Biochemist: The target is a flowering-plant protein containing an RNA polymerase Rpb5 N-terminal domain: MVLPEDEITRLFRVRKTVMQMLKDRNYLVGDFEINMTREQFRNKYGESMKREDLTISKAKRNDSSDQIYVFFPEEPKVGVKAMKSYTNRMKSENVVRAMLVVQQNLTPFARTCISEISSKFHLEVFQVNVVII

The starting minibinder is: SLRKAKEEMAKMFLKNVPGDDDDYDYDDFEFDDDDDDIIDNILIKHIMRIFKNNPKYHKFYIKALKLLKAQ

Computed backbone of the complex, before any changes:
Amino acid sequence: MVLPEDEITRLFRVRKTVMQMLKDRNYLVGDFEINMTREQFRNKYGESMKREDLTISKAKRNDSSDQIYVFFPEEPKVGVKAMKSYTNRMKSENVVRAMLVVQQNLTPFARTCISEISSKFHLEVFQVNVVII
Amino acid sequence: SLRKAKEEMAKMFLKNVPGDDDDYDYDDFEFDDDDDDIIDNILIKHIMRIFKNNPKYHKFYIKALKLLKAQ
Repeated sequence: MVLPEDEITRLFRVRKTVMQMLKDRNYLVGDFEINMTREQFRNKYGESMKREDLTISKAKRNDSSDQIYVFFPEEPKVGVKAMKSYTNRMKSENVVRAMLVVQQNLTPFARTCISEISSKFHLEVFQVNVVII
Repeated sequence: SLRKAKEEMAKMFLKNVPGDDDDYDYDDFEFDDDDDDIIDNILIKHIMRIFKNNPKYHKFYIKALKLLKAQ
């Protein structure tokens, strides 16, 4: 399945923004990852890229054991099933911090779950549908 | 099984407790066999709280307790 060109451009822009944000938060992000062109991005992930292929893992500059994941859920509205999948992966790899880059929003139960697990997992939500209309 | 009891509780909730469009996804209520799953337990706790705290749903609270006891 091939994504539309405007969606590839949107994913490129979001990924670039996320990389800059991570660098600003003292994660180890190389200049190439921020300065990657749209063409380089498209070549790296292919025309049939899936959001799940965009998953980012970065460590803090001053603490290599302090890692963050950035997930790009396929679902426009993220539910508890996707949340379970991400938290299980985080648990298995001893990562306690993640960002969820959601296309639209989360279900009320998914939002409740983020709040209830906050003592163990720090999950931030970044909603891309609000940025560009 | 306890997973099956949780699934029946979720079906009862979805059928009888009104919500907005897209408030819930049926896939949100896929429970696994791990009784200590933190996400599943949060979901069940939330359902039980709604049944317990609203008198018109109290019969569902009683049914849910029986389902859990039978496991």

How does it sit?

Structural biologist: Every structure and binding verdict here is computed, not measured. The binder has 71 residues, so any higher number is the target's. Its F13, Y24, F29, L43 and H46 gather around target F109. An acidic loop runs past K77, K81 and K84, while the second helix lies against C113 and E116.

Biochemist: Loop residue D23 touches P108, and helix residue I39 touches K84 and C113. Does D23E with I39L weaken or strengthen the association?

Structural biologist: It is predicted to strengthen it, and becomes the running best. E23 adds a backbone hydrogen bond to F109, and L39 additionally reaches V80, M83 and I117. Leucine may fit that hydrophobic patch better, though either replacement could be responsible.

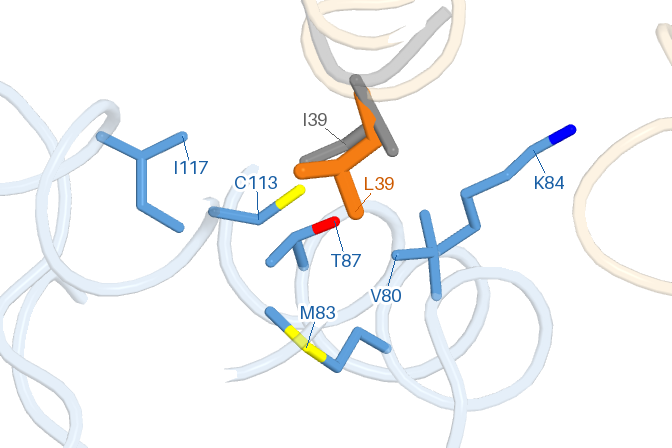
I39L, with the old side chain gray, the new one orange, and target residues including V80, M83 and I117 blue. Dashes in these pictures mark polar contacts in a single prediction; the discussion ignores those that don't recur across predictions.

Biochemist: In the loop, D28 hydrogen-bonds to the V80 and K81 backbone, and D32 pairs with K84. D28F with D32E: keep, cut or indifferent?

Structural biologist: Cut; predicted binding worsens. F28 finds no lasting contact, and E32 trades the salt bridge for a hydrogen bond to N88. D25 takes over at the V80 backbone, apparently without fully compensating.

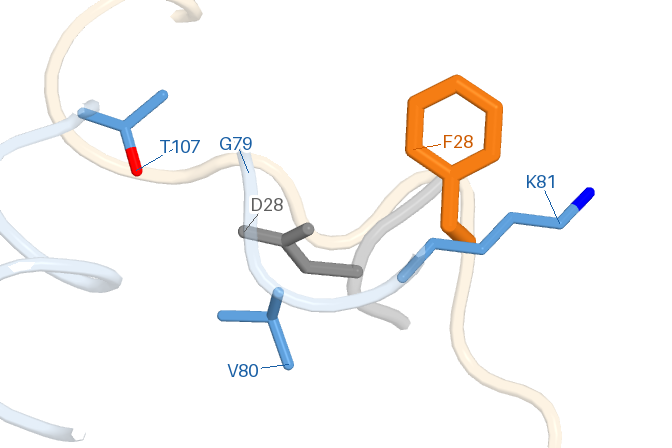
D28F beside target G79, V80, K81 and T107.

Biochemist: L39 occupies the hydrophobic patch, and neighboring D40 pairs with K84. Any benefit from L39R with D40E?

Structural biologist: None. It's a large predicted liability. No reliable pose emerges, so contacts can't explain it, but burying arginine's charge is plausibly costly.

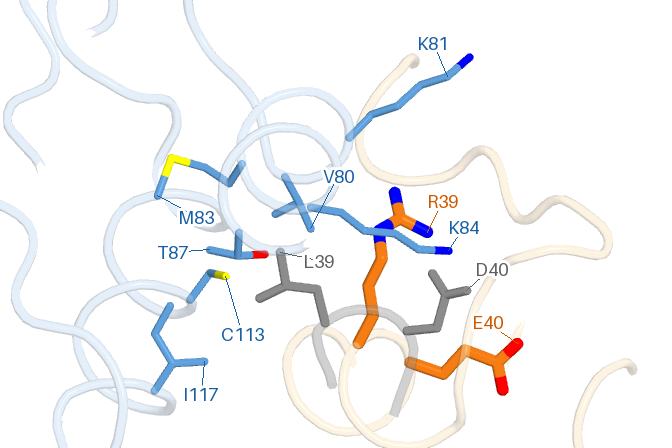
L39R and D40E with target M83, K84 and C113.

Biochemist: Loop residue D22 pairs with K77; on the helix, I38 touches I117 and K120, and L43 touches F109. With D22P, I38E and L43V, is binding stronger or weaker?

Structural biologist: Much stronger in the prediction, making this the running best. P22 makes a backbone hydrogen bond with K77, E38 forms a salt bridge with K120, and V43 touches both V80 and F109. Y24 also gains P108, and D28 bonds to T107. Charge pairing, closer packing and a stiffer loop could all contribute.

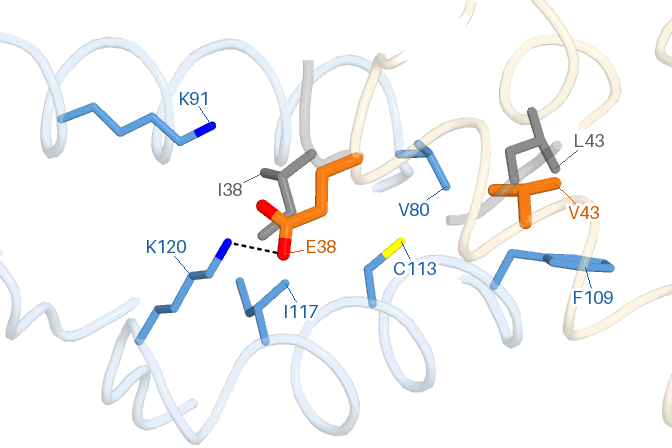
I38E and L43V near target V80, F109 and K120.

Biochemist: Y24, in the loop, rests on P108 and F109, while D40 pairs with K84. Does Y24Q with D40F weaken or strengthen binding?

Structural biologist: It greatly weakens predicted binding. The mutant can't be placed confidently; losing an aromatic contact and a salt bridge together is a possible cause.

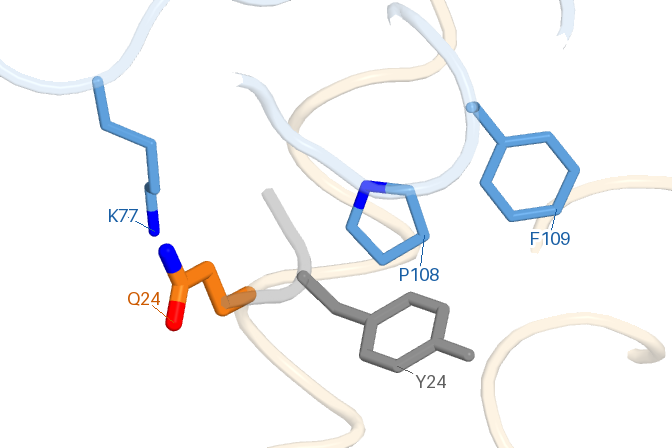
Y24Q laid onto the earlier pose, beside target K77, P108 and F109.

Biochemist: Besides Y24's contacts with P108 and F109, the loop has D28's hydrogen bonds to V80 and T107. What's your call on Y24V with D28M?

Structural biologist: Cut; modelled binding is far worse. V24 has no stable partner, and M28 touches V80 and F109 without those bonds. Valine probably lacks the reach, and methionine can't mimic a carboxylate.

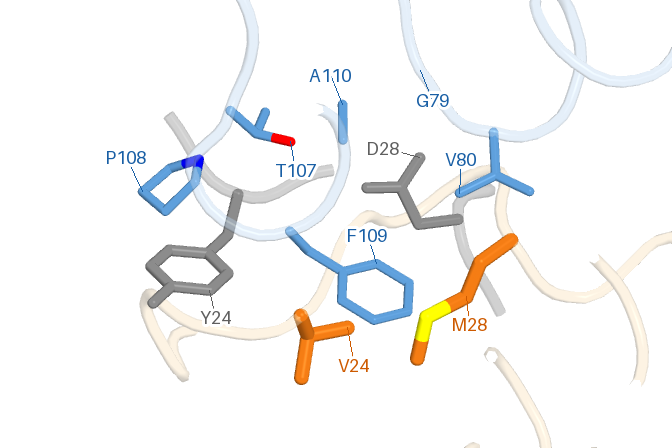
D28M and Y24V near target V80, T107, P108 and F109.

Biochemist: Y24 and V43 both meet F109. Any benefit from Y24M with V43L?

Structural biologist: None; predicted binding falls sharply, with no dependable pose. Earlier designs accommodate L43, so I suspect the lost ring, though this pair doesn't isolate it.

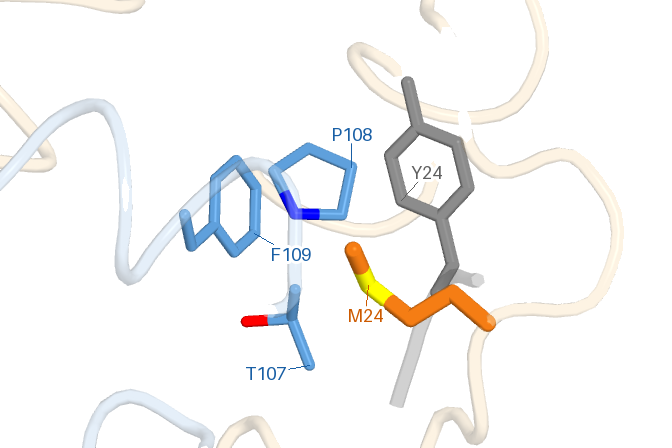
Y24M with target T107, P108 and F109.

Biochemist: P22 bonds to K77, while D32 and D40 both pair with K84. Stronger or weaker with P22A, D32G and D40T?

Structural biologist: Much weaker, as modelled. A22 keeps the backbone bond, G32 loses steady contact, and T40 only hydrogen-bonds to K84. D37 picks up that lysine, but one new salt bridge may not offset two lost ones and a looser loop.

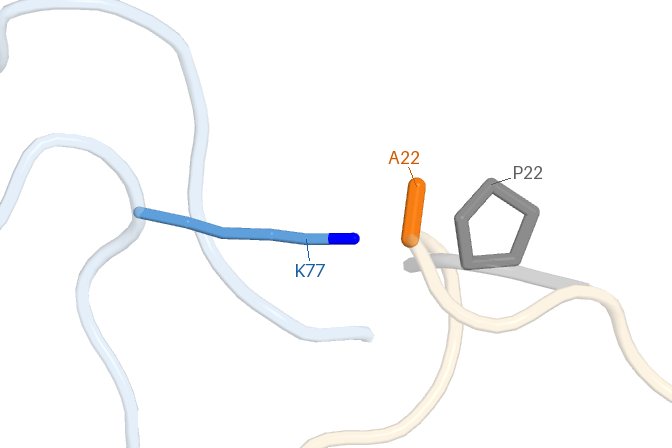
P22A beside target K77.

Biochemist: D28 bonds to V80 and T107, and helix residue K45 pairs with E116. What does D28I with K45R do to the association?

Structural biologist: It's predicted to weaken it severely. R45 preserves the salt bridge, but I28 merely grazes K81, and P22 loses its bond to K77. The missing aspartate seems the likelier cause.

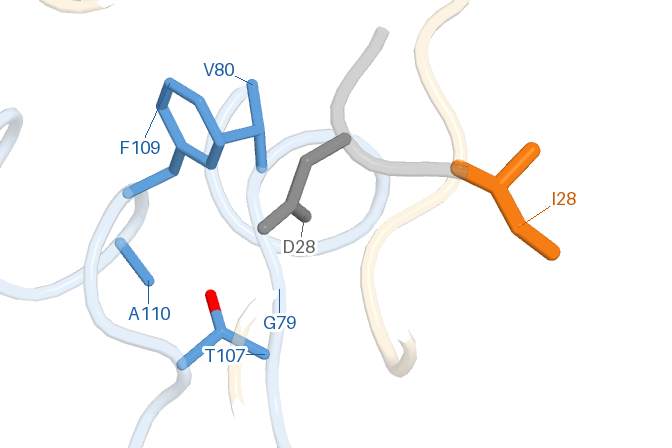
D28I near target V80, T107 and F109.

Biochemist: F13, on the first helix, touches F109, and D40 pairs with K84. Keep or cut F13W with D40G?

Structural biologist: Cut; computed binding worsens. W13 still meets F109, while G40 hardly reaches K84, which pairs with D37 instead. Glycine may also destabilize the second helix.

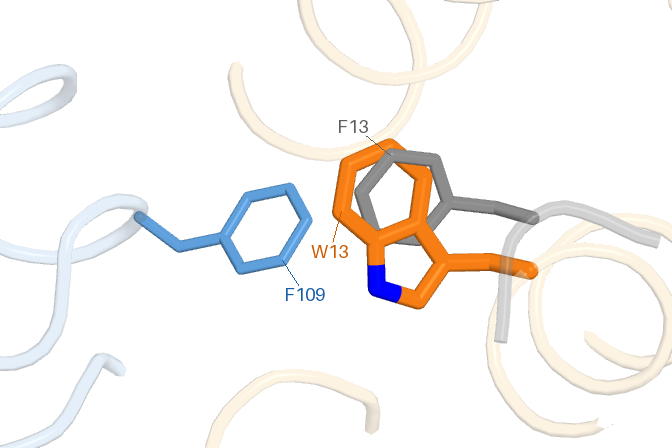
F13W beside target F109.

Biochemist: Y24 covers P108 and F109, and L39 lies against M83, K84 and C113. Any gain from Y24R with L39Q?

Structural biologist: None. It's a major predicted liability. There's no trustworthy pose to inspect, but both replacements offer polar groups to largely nonpolar surfaces, probably a poor match.

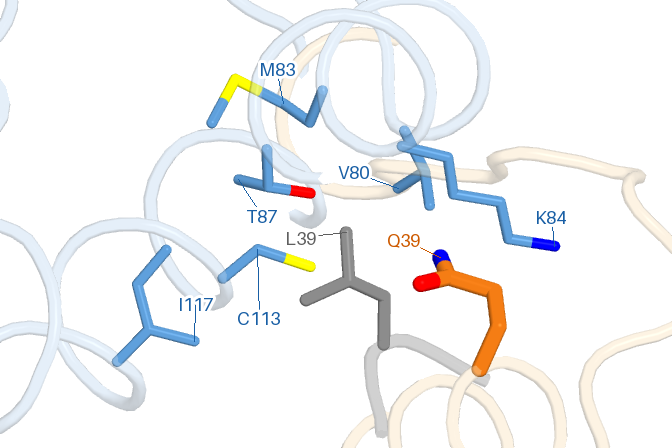
L39Q laid onto the earlier pose, near target M83, K84 and C113.

Biochemist: D28 bonds to V80 and T107, E38 pairs with K120, and L39 contacts M83, K84 and C113. Stronger or weaker with D28A, E38L and L39I?

Structural biologist: Far weaker, by prediction. A28 keeps some packing without the hydrogen bonds, L38 exchanges the salt bridge for I117 and F121, and I39 loses M83. The added hydrophobic contacts apparently can't repay those losses.

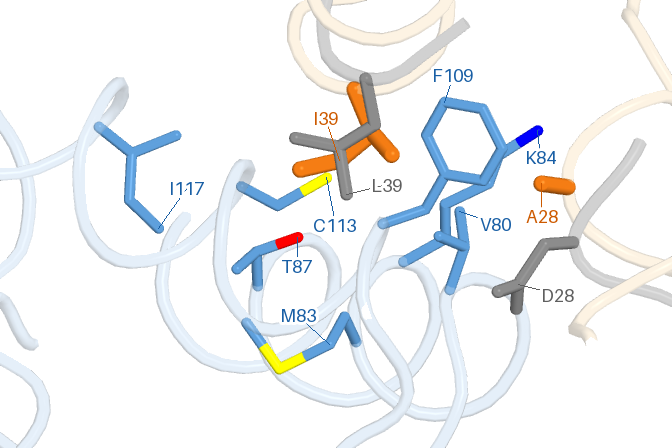
L39I and D28A near target V80, M83, F109 and C113.

Biochemist: D28 holds V80 and T107. On the helix, H46 and I47 touch F109, with H46 also hydrogen-bonding to T112. Do D28L, H46W and I47F weaken or strengthen binding?

Structural biologist: They greatly weaken expected binding, and the pose is uncertain. Two larger rings might crowd F109, while leucine can't supply aspartate's hydrogen bonds.

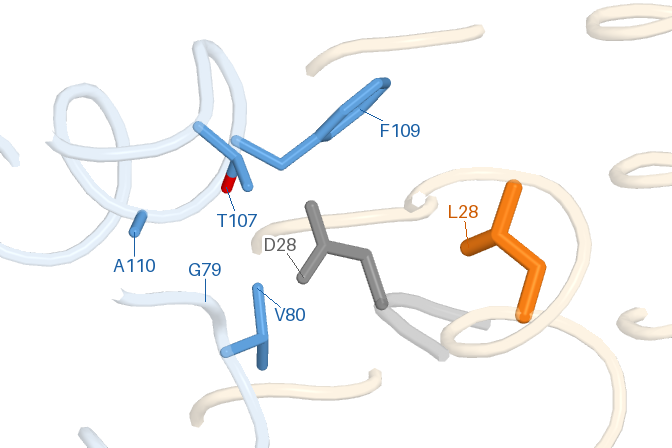
D28L laid onto the earlier pose, beside target V80, T107 and F109.

Biochemist: Loop residue D25 brushes K77 and T107, L39 sits by M83, and helix residue I42 touches T112, C113 and E116. Your call on D25Q, L39W and I42T?

Structural biologist: Cut; predicted binding declines. Q25 rests on T107, and W39 spreads across the patch and hydrogen-bonds to T87, but T42 loses T112 and P22 its bond to K77. These mixed changes don't clearly explain the result.

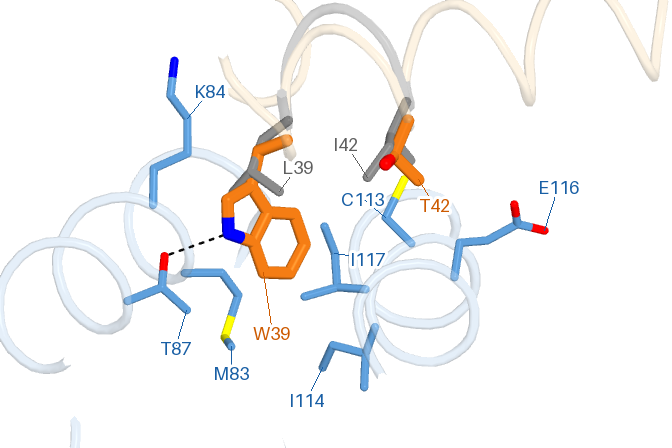
L39W and I42T near target M83, T87, C113 and E116.

Biochemist: E23 pairs with R111, H46 contacts F109 and T112, and helix residue R49 pairs with E116. Any benefit from E23L, H46I and R49H?

Structural biologist: None; modelled binding is much worse. Both salt bridges vanish, I46 packs without a hydrogen bond, and Y24 leaves P108 and F109. Those charge pairs may help position the loop and helix.

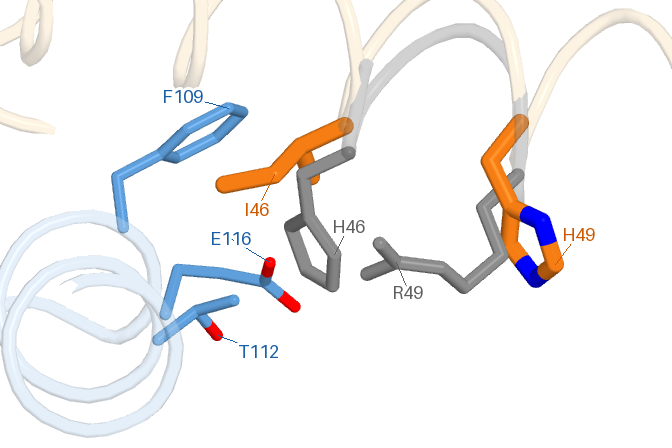
H46I and R49H beside target F109, T112 and E116.

Biochemist: Helix residue D37 only skims K84, while H46 lies on F109 and bonds to T112. Stronger or weaker with D37S and H46E?

Structural biologist: Stronger, as predicted, so it becomes the running best. S37 still skims K84, and E46 touches F109 and T112 without the hydrogen bond. The contacts don't account for the gain.

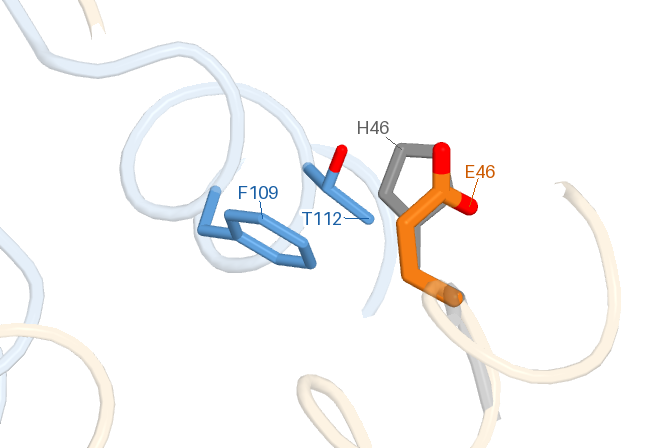
H46E beside target F109 and T112.

Biochemist: Which design is best overall?

Structural biologist: That one, with predicted binding far better than the start and a confidently modelled interface. It carries D22P, D23E, D37S, I38E, I39L, L43V and H46E: SLRKAKEEMAKMFLKNVPGDDPEYDYDDFEFDDDDDSELDNIVIKEIMRIFKNNPKYHKFYIKALKLLKAQ

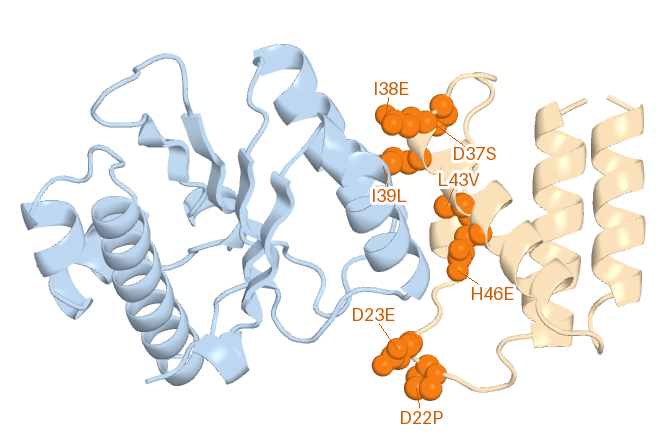
The final complex, with the target pale blue, the binder pale orange and side chains that differ from the start as orange spheres.

Biochemist: So what does this target want from a binder?

Structural biologist: Every mutant combines replacements, so individual preferences are inferences. The predictions favor a hydrophobic center: F13, Y24, F29, V43 and I47 around target F109, and leucine at 39 against M83 and C113. They also favor aspartate at 28, hydrogen-bonding to T107 and the V80 backbone.

Around that center, they favor complementary charges: E23 for R111, E30 for K81, D32 and D40 for K84, E38 for K120, and K45 for E116. Proline at 22, serine at 37 and glutamate at 46 accompany gains, for less certain reasons.

They argue against hydrophobic residues at 28, removing the ring at 24, replacing D40, or putting polar or very bulky side chains at 39.